# Fitting a minibinder to a basic surface on the ribonuclease P protein

The site on the ribonuclease P protein component of a Bacillota bacterium posed a problem of mixed chemistry. Arginines and lysines, which attract carboxylates, lay beside aromatic and aliphatic side chains, and burying a charge near those can carry a desolvation cost. A 94-residue minibinder had to accommodate both.

Target sequence: MVKKENRLRRRNDFTRVYKKGKSYANKYLVVYVLPNGRAVDRFGFSVGKRVGKAVTRNRMRRRLREICRLHVGLLTPGYDIVVIPRNPALEVDYDTIKRALRHLFHKAGIFRNNQ

Starting binder: EEEEDEDEAEKDEVLQSHAEAVDAFADYKDAAEEGSPDAPAAERRALSRFRRLFEKVAASGDEEYIELVVASSKMIIKPSPKAREVVEEVEAAQ

Structure prediction before any mutation:
Amino acid sequence: MVKKENRLRRRNDFTRVYKKGKSYANKYLVVYVLPNGRAVDRFGFSVGKRVGKAVTRNRMRRRLREICRLHVGLLTPGYDIVVIPRNPALEVDYDTIKRALRHLFHKAGIFRNNQ
Amino acid sequence: EEEEDEDEAEKDEVLQSHAEAVDAFADYKDAAEEGSPDAPAAERRALSRFRRLFEKVAASGDEEYIELVVASSKMIIKPSPKAREVVEEVEAAQ
Repeated sequence: MVKKENRLRRRNDFTRVYKKGKSYANKYLVVYVLPNGRAVDRFGFSVGKRVGKAVTRNRMRRRLREICRLHVGLLTPGYDIVVIPRNPALEVDYDTIKRALRHLFHKAGIFRNNQ
Repeated sequence: EEEEDEDEAEKDEVLQSHAEAVDAFADYKDAAEEGSPDAPAAERRALSRFRRLFEKVAASGDEEYIELVVASSKMIIKPSPKAREVVEEVEAAQ
């Protein structure tokens, strides 16, 4: 579970990220990244109806939240990050989703040691 | 660790519609880049999701969502020449 201080939950925060943020995509995921002016990263999750039934959506949310929780200390602080799973993500295992999300964190250049 | 709460954003119909449009458009971009014969159908599905998003925003009357639609339009117009026609049709209906 992502700590409350690292959660992006409010409608207006999501719209701001989508409006002003940069997007990065691969086969499995889309992420939006926006500097937030805070001392911490915040993660939001957009698990849309296309993901499937409630059980499938809840599993995807738990996977994405766990991956982001594990990265809180590894990423440069000060970003609002929204993660959107794509349809192919539904048919792959946790490790594949983890690699896909890490790939987008690299594309966005937000790992602490990105030099 | 238990997580049963849904975020406010996940309950929001406009933001759900936005995510569906983004997902569908990513499918189109992949198909187009690969030269897939599915690219025209993927484009139609993506533009259908964008039109649906715009209709939800118009029904809401919320200025914050209008700005979201503007950003979404910019996302799609360069990669899809047909997207400009959809955006212009929707704007003319205003």

All structures and binding effects here were computed rather than measured. Each round modified the reference, meaning the best design up to that point, and was compared with it. Changes always refer to binder residues.

## Round 1

E3W/A9F likely disfavored complex formation, according to the prediction. Loop residue E3 had no stable partner, whereas W3 lay against target V2, R7, F43, F45 and R65. F9 still touched target F14 but lacked alanine's backbone hydrogen bond to target R9, and neighboring E8 lost its own. The added aromatic surface may not have repaid that lost pairing. The starting design remained the reference.

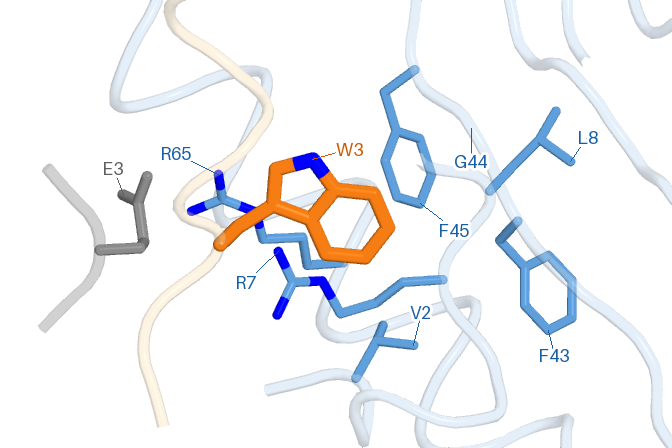
E3W near target R7, F43, F45 and R65, with the old binder overlaid on the new pose, the old side chain gray, the new one orange and target residues blue. These views use one predicted model apiece and draw its polar contacts as dashes; some don't hold up in repeat predictions, and the text doesn't count them.

## Round 2

My read on the prediction for A19T/E64D/V69F was no real difference in affinity. In helix 1, T19 hydrogen-bonded to target S46, which alanine had only grazed. In helix 3, D64 traded contacts with target N12 and T15 for a salt bridge to K19, while position 69 stayed off the interface. Binder D62 lost its salt bridge to target R11, so gains and losses may have canceled. The reference stood.

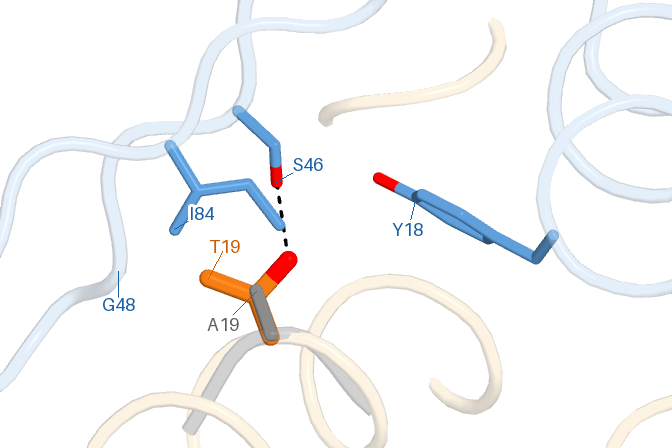
A19T beside target Y18, S46 and I84.

## Round 3

A19V/F25Y/A26Y/L53F probably improved binding, as modelled, and became the reference. V19 reached target Y18 and I84, a nonpolar pairing suited to valine. Where A26 had touched target R86, Y26 rested on S23, A25 and V30 and hydrogen-bonded to S23. Positions 25 and 53 made no lasting target contact, making 19 and 26 the likelier contributors, though neither was isolated.

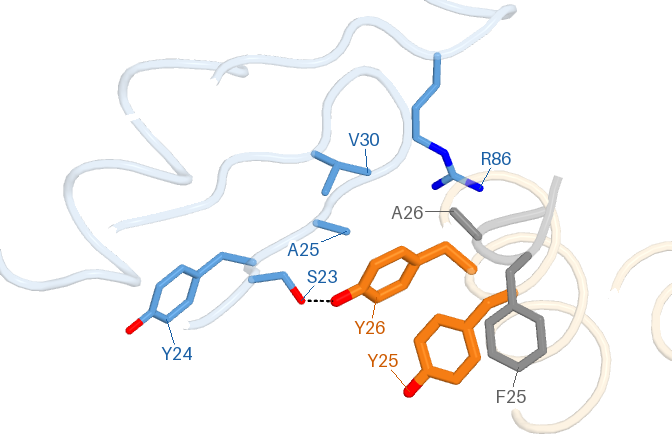
A26Y and F25Y with target S23, A25, V30 and R86.

## Round 4

Introducing E1Q/E4I/E8Q/L68V sharply lowered predicted affinity, and the set was dropped. Q1 hydrogen-bonded to target N12, and I4 took over the backbone pairing with target R9 from position 8. Q8 lost its hold on target R9, R10 and R11, and binder D7 lost its salt bridges, suggesting a shifted loop. The shorter V68 kept target Y18 but exchanged K19 for T15, another possible cost.

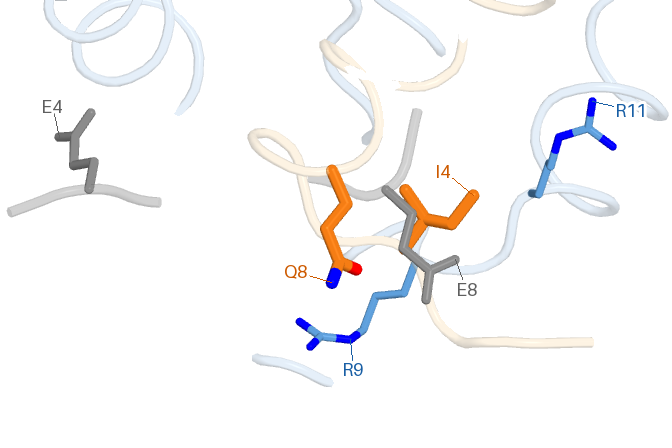
E4I and E8Q near target R9 and R11, with the old binder overlaid on the new pose.

## Round 5

The computed effect of D5E/A9V/Y26F/K56L on binding was detrimental. F26 kept tyrosine's packing but, lacking the hydroxyl, gave up the hydrogen bond to target S23. E5 lost the backbone hydrogen bond to target R65. V9 still touched target F14, yet E8 again lost its pairing with target R9, and position 56 made no contact. Any of the lost bonds could have mattered. The reference was retained.

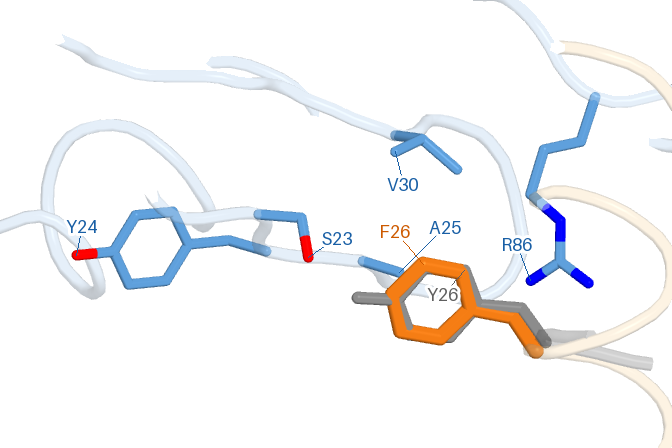
Y26F beside target S23, A25 and V30.

## Round 6

With E1V/E3K/D5S/E67N, modelled affinity fell, so nothing was carried forward. Positions 1 and 3 had no firm partner before or after. S5 lost the bond to target R65, and N67 touched target K19 without glutamate's salt bridge. Binder E6 and D7 also lost salt bridges. Removing acids and adding a lysine plausibly weakened attraction to this basic surface.

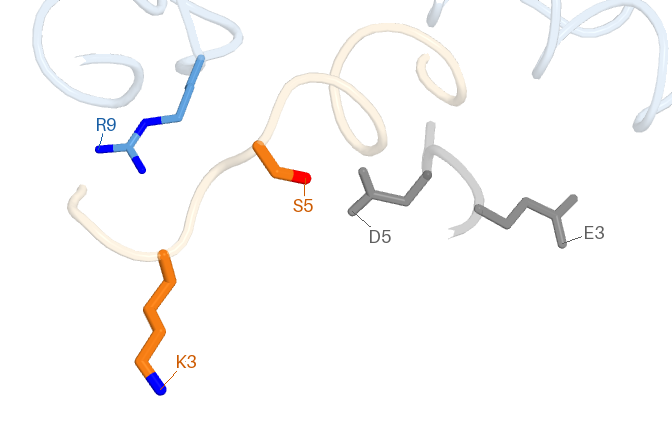
D5S and E3K near target R9, with the old binder overlaid on the new pose.

## Round 7

E67Q/L68Q was predicted to strongly disfavor complex formation and was discarded. Q67 lost both the packing and the salt bridge with target K19. Q68 kept K19 but left target Y18, whose ring presumably suited leucine better than a polar amide. Loop contacts with target R9 and R65 also disappeared, hinting that helix 3 helped position the whole binder.

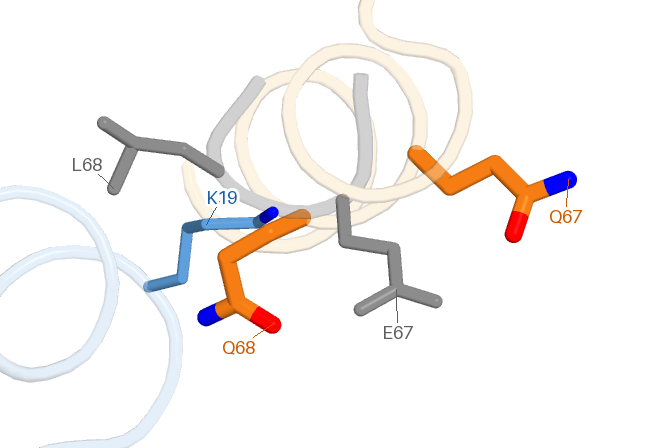
E67Q and L68Q near target K19, with the old binder overlaid on the new pose.

## Round 8

I read the prediction for H18F/D23L as a gain in affinity, and this design became the reference. F18 extended histidine's contact with target Y18 to Y32 as well. L23 gave up aspartate's salt bridge to target R86 and packed against R50 and I84. Arginine has a hydrocarbon stem, so a nonpolar neighbor can suit it. Better burial probably outweighed the lost ion pair, although the two changes were not separated.

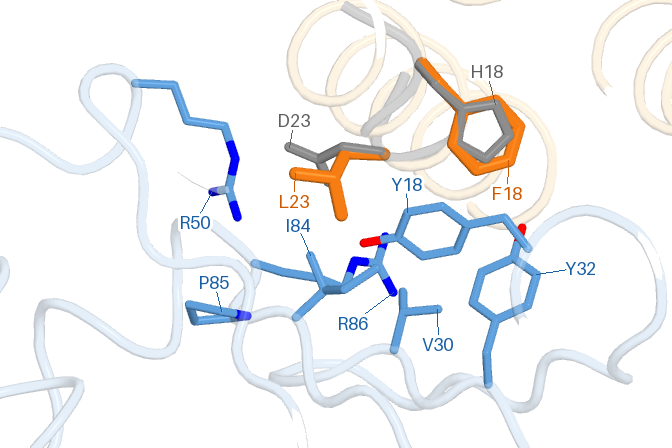
H18F and D23L among target Y18, Y32, R50, I84 and R86.

## Round 9

E4W/V22Y/Y26W probably impaired binding, by the calculation. Previously unengaged, position 4 now touched target R7 and R65. V22 had only brushed target V30 and Y32, while Y22 packed against Y32 and hydrogen-bonded to S23. W26 kept target A25 and V30 but lost its bonds to S23 and R86, and binder V19 left target I84. The larger rings may have unseated helix 1. The reference stayed.

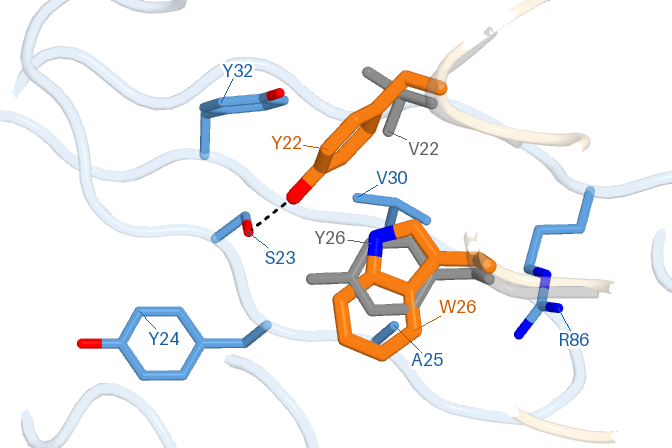
V22Y and Y26W with target S23, A25, V30 and Y32.

## Round 10

Introducing F18K/Y26V lowered predicted affinity, leaving the reference in place. K18 retained target Y18 but lost Y32 and brought positive charge toward a basic protein. V26 touched only target R86, apparently too short to reach S23, A25 and V30. Both changes removed aromatic surface, and their costs could not be told apart.

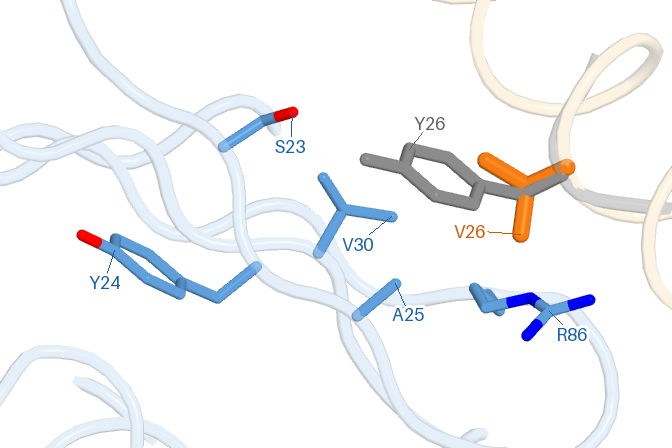
Y26V near target S23, A25, V30 and R86.

## Round 11

The computed effect of D12N/V57A/P79V was favorable, and all three were carried forward. N12 stayed against target R11 without aspartate's salt bridge, while positions 57 and 79 remained away from the target. Elsewhere, binder D7, E8 and V22 picked up packing with target F14, R10 and Y32, respectively, as helix 3 shed some contacts. The changed residues' own contacts did not explain the gain.

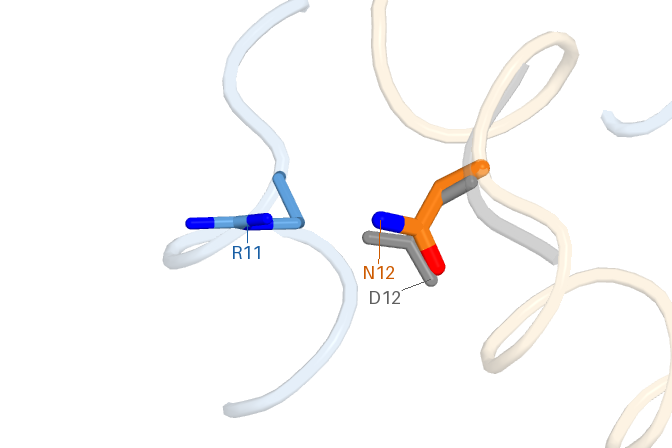
D12N beside target R11.

## Round 12

Under A9R/E10N/E64T/Y65R, modelled affinity fell steeply, and the set was rejected. Binder R9 still touched target F14. N10 kept the hydrogen bond to the backbone of target V47 but lost F45 and the R61 salt bridge. T64 exchanged a salt bridge with target R11 for packing on T15, which R65 of the binder no longer reached. Losing two acids while adding two arginines probably worked against the target's positive charge.

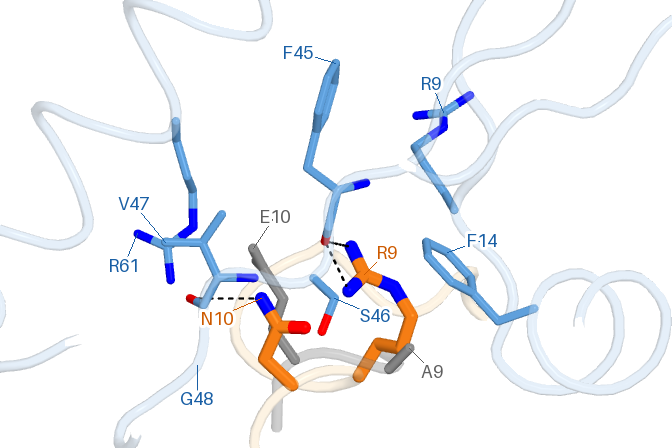
A9R and E10N with target F14, F45, V47 and R61.

## Round 13

L15I/D30E/L68G was expected to strongly disfavor complex formation and was not kept. I15 preserved contact with target R11 and Y18, and E30 preserved the salt bridge to target R86. G68 lost target Y18 and K19 altogether, and glycine also tends to destabilize helices. Position 68 was thus the main suspect, though binder E10 and Q16 lost contact with target S46 too.

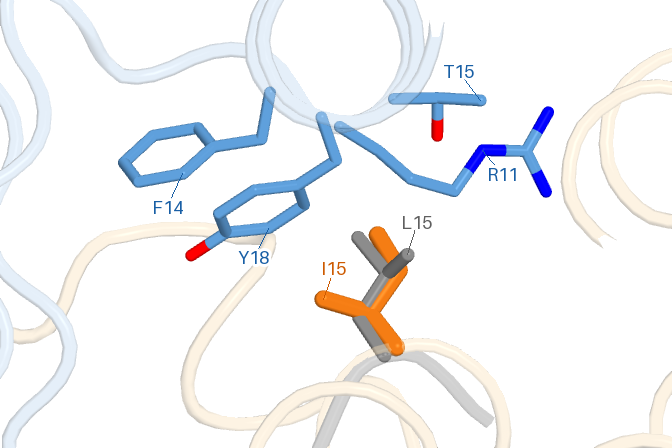
L15I among target R11, F14, T15 and Y18.

## Round 14

My reading of the prediction for E6M/V22L/E64Y/E67I was a loss in affinity. The three replaced glutamates had formed salt bridges with target R61, R11 and K19, respectively. M6 scarcely reached R61, Y64 moved to target N12 and T15, and I67 merely packed against K19. L22 touched target Y32 as valine had. Uncharged contacts seemed a poor substitute for these ion pairs, and the reference held.

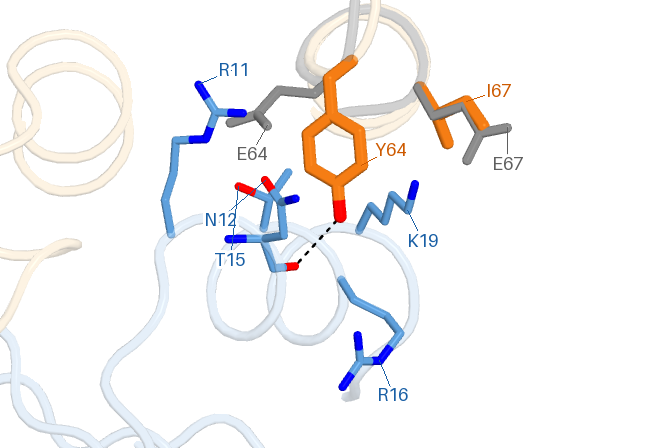
E64Y and E67I near target R11, N12, T15 and K19.

## Round 15

F18W/V22Y/Y26R probably impaired binding in the model and was set aside. W18 had the same partners as phenylalanine, target Y18 and Y32. Y22 added target V30 and again hydrogen-bonded to S23, but R26 lost tyrosine's contacts and only skimmed target A25 and R86, where like charges could repel. As in round 9, a hydrogen bond from position 22 did not rescue a design lacking Y26.

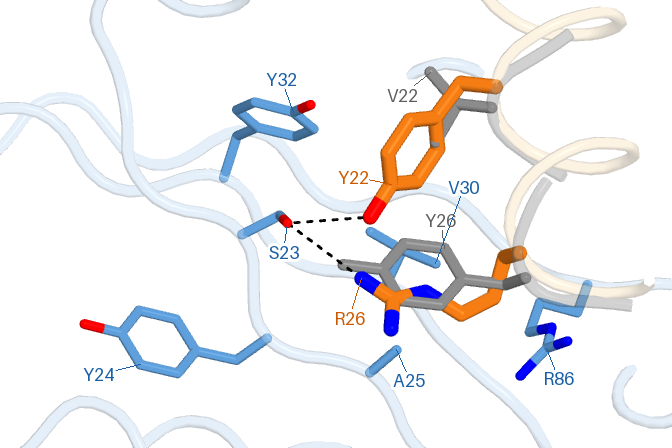
V22Y and Y26R with target S23, A25, Y32 and R86.

## Round 16

Introducing L15N/L23E lowered predicted affinity, so both leucines stayed. N15 made only glancing contact where leucine had packed against target R11 and Y18. E23 formed a salt bridge with target R50 and a hydrogen bond to the backbone of N87, but lost I84 and R86. Consistent with round 8, an ion pair here did not appear to compensate for lost nonpolar packing, though N15 may have shared the cost.

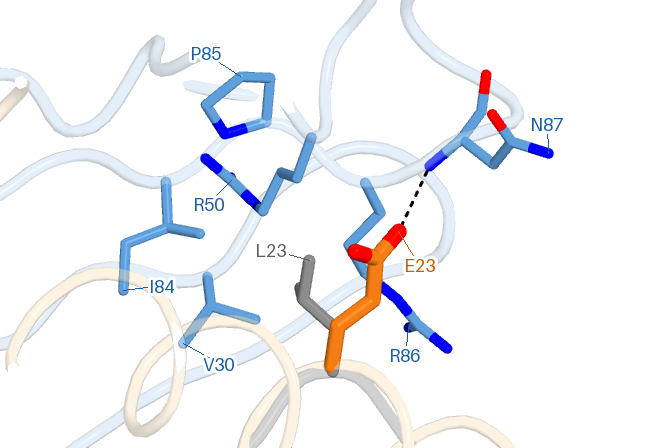
L23E near target R50, I84, R86 and N87.

## Round 17

The computed effect of V19I/L23V on binding was about neutral. I19 kept target Y18, R50 and I84 and added S46, while the shorter V23 largely withdrew from R50, I84 and R86. Growth at one position may have offset shrinkage a helical turn away, or full contact at 23 may have been dispensable. The reference was unchanged.

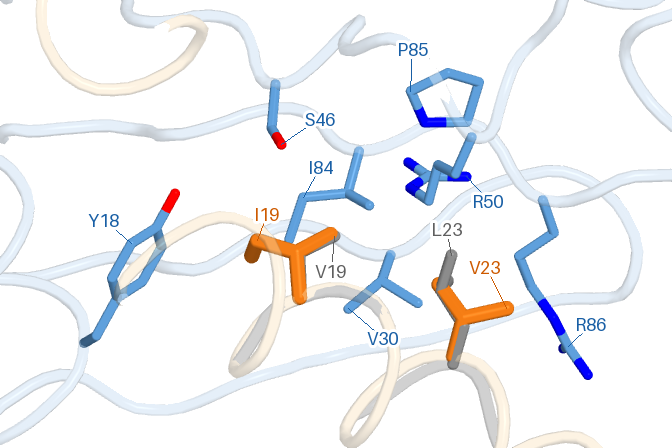
V19I and L23V among target Y18, S46, R50 and I84.

## What the predictions favored

The best design came from round 11 and carried D12N/H18F/A19V/D23L/F25Y/A26Y/L53F/V57A/P79V. Its predicted binding was far better than the starting design's, and its interface was modelled with confidence.

Final binder: EEEEDEDEAEKNEVLQSFVEAVLAYYDYKDAAEEGSPDAPAAERRALSRFRRFFEKAAASGDEEYIELVVASSKMIIKVSPKAREVVEEVEAAQ

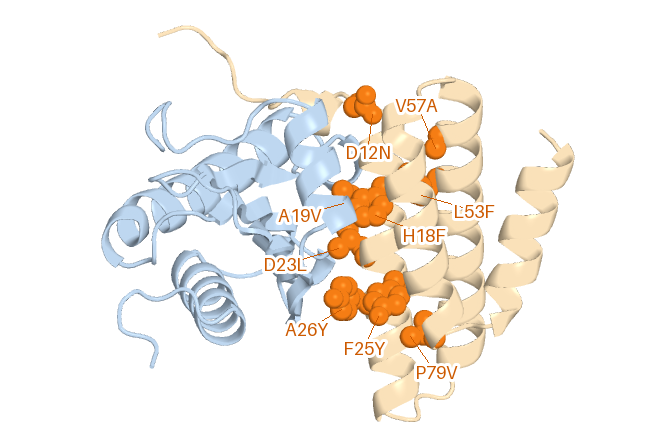
The final complex, with the target pale blue, the binder pale orange and side chains that differ from the start as orange spheres.

The predictions favored a nonpolar center bordered by acids, though every preference was inferred from grouped changes. On binder helix 1, that meant leucine at 15, phenylalanine at 18 and medium aliphatic residues at 19, 22 and 23, together covering target Y18, Y32, I84 and R50. Tyrosine at 26 supplied both a ring for target A25 and V30 and a hydroxyl for S23. In helix 3, leucine at 68 covered target Y18 and K19, and every design replacing it suffered a large predicted loss.

Around this center, the favored binder paired E6 and E10 with target R61, D7 with R7 and R9, D27 and D30 with R86, D62 and E64 with R11, and E67 with K19. Its E8 backbone bonded to target R9, next to a small alanine at binder position 9. The predictions argued against adding positive charge, stripping these acids, enlarging position 9, crowding position 22 or making the center polar, even where a change offered a new hydrogen bond or salt bridge.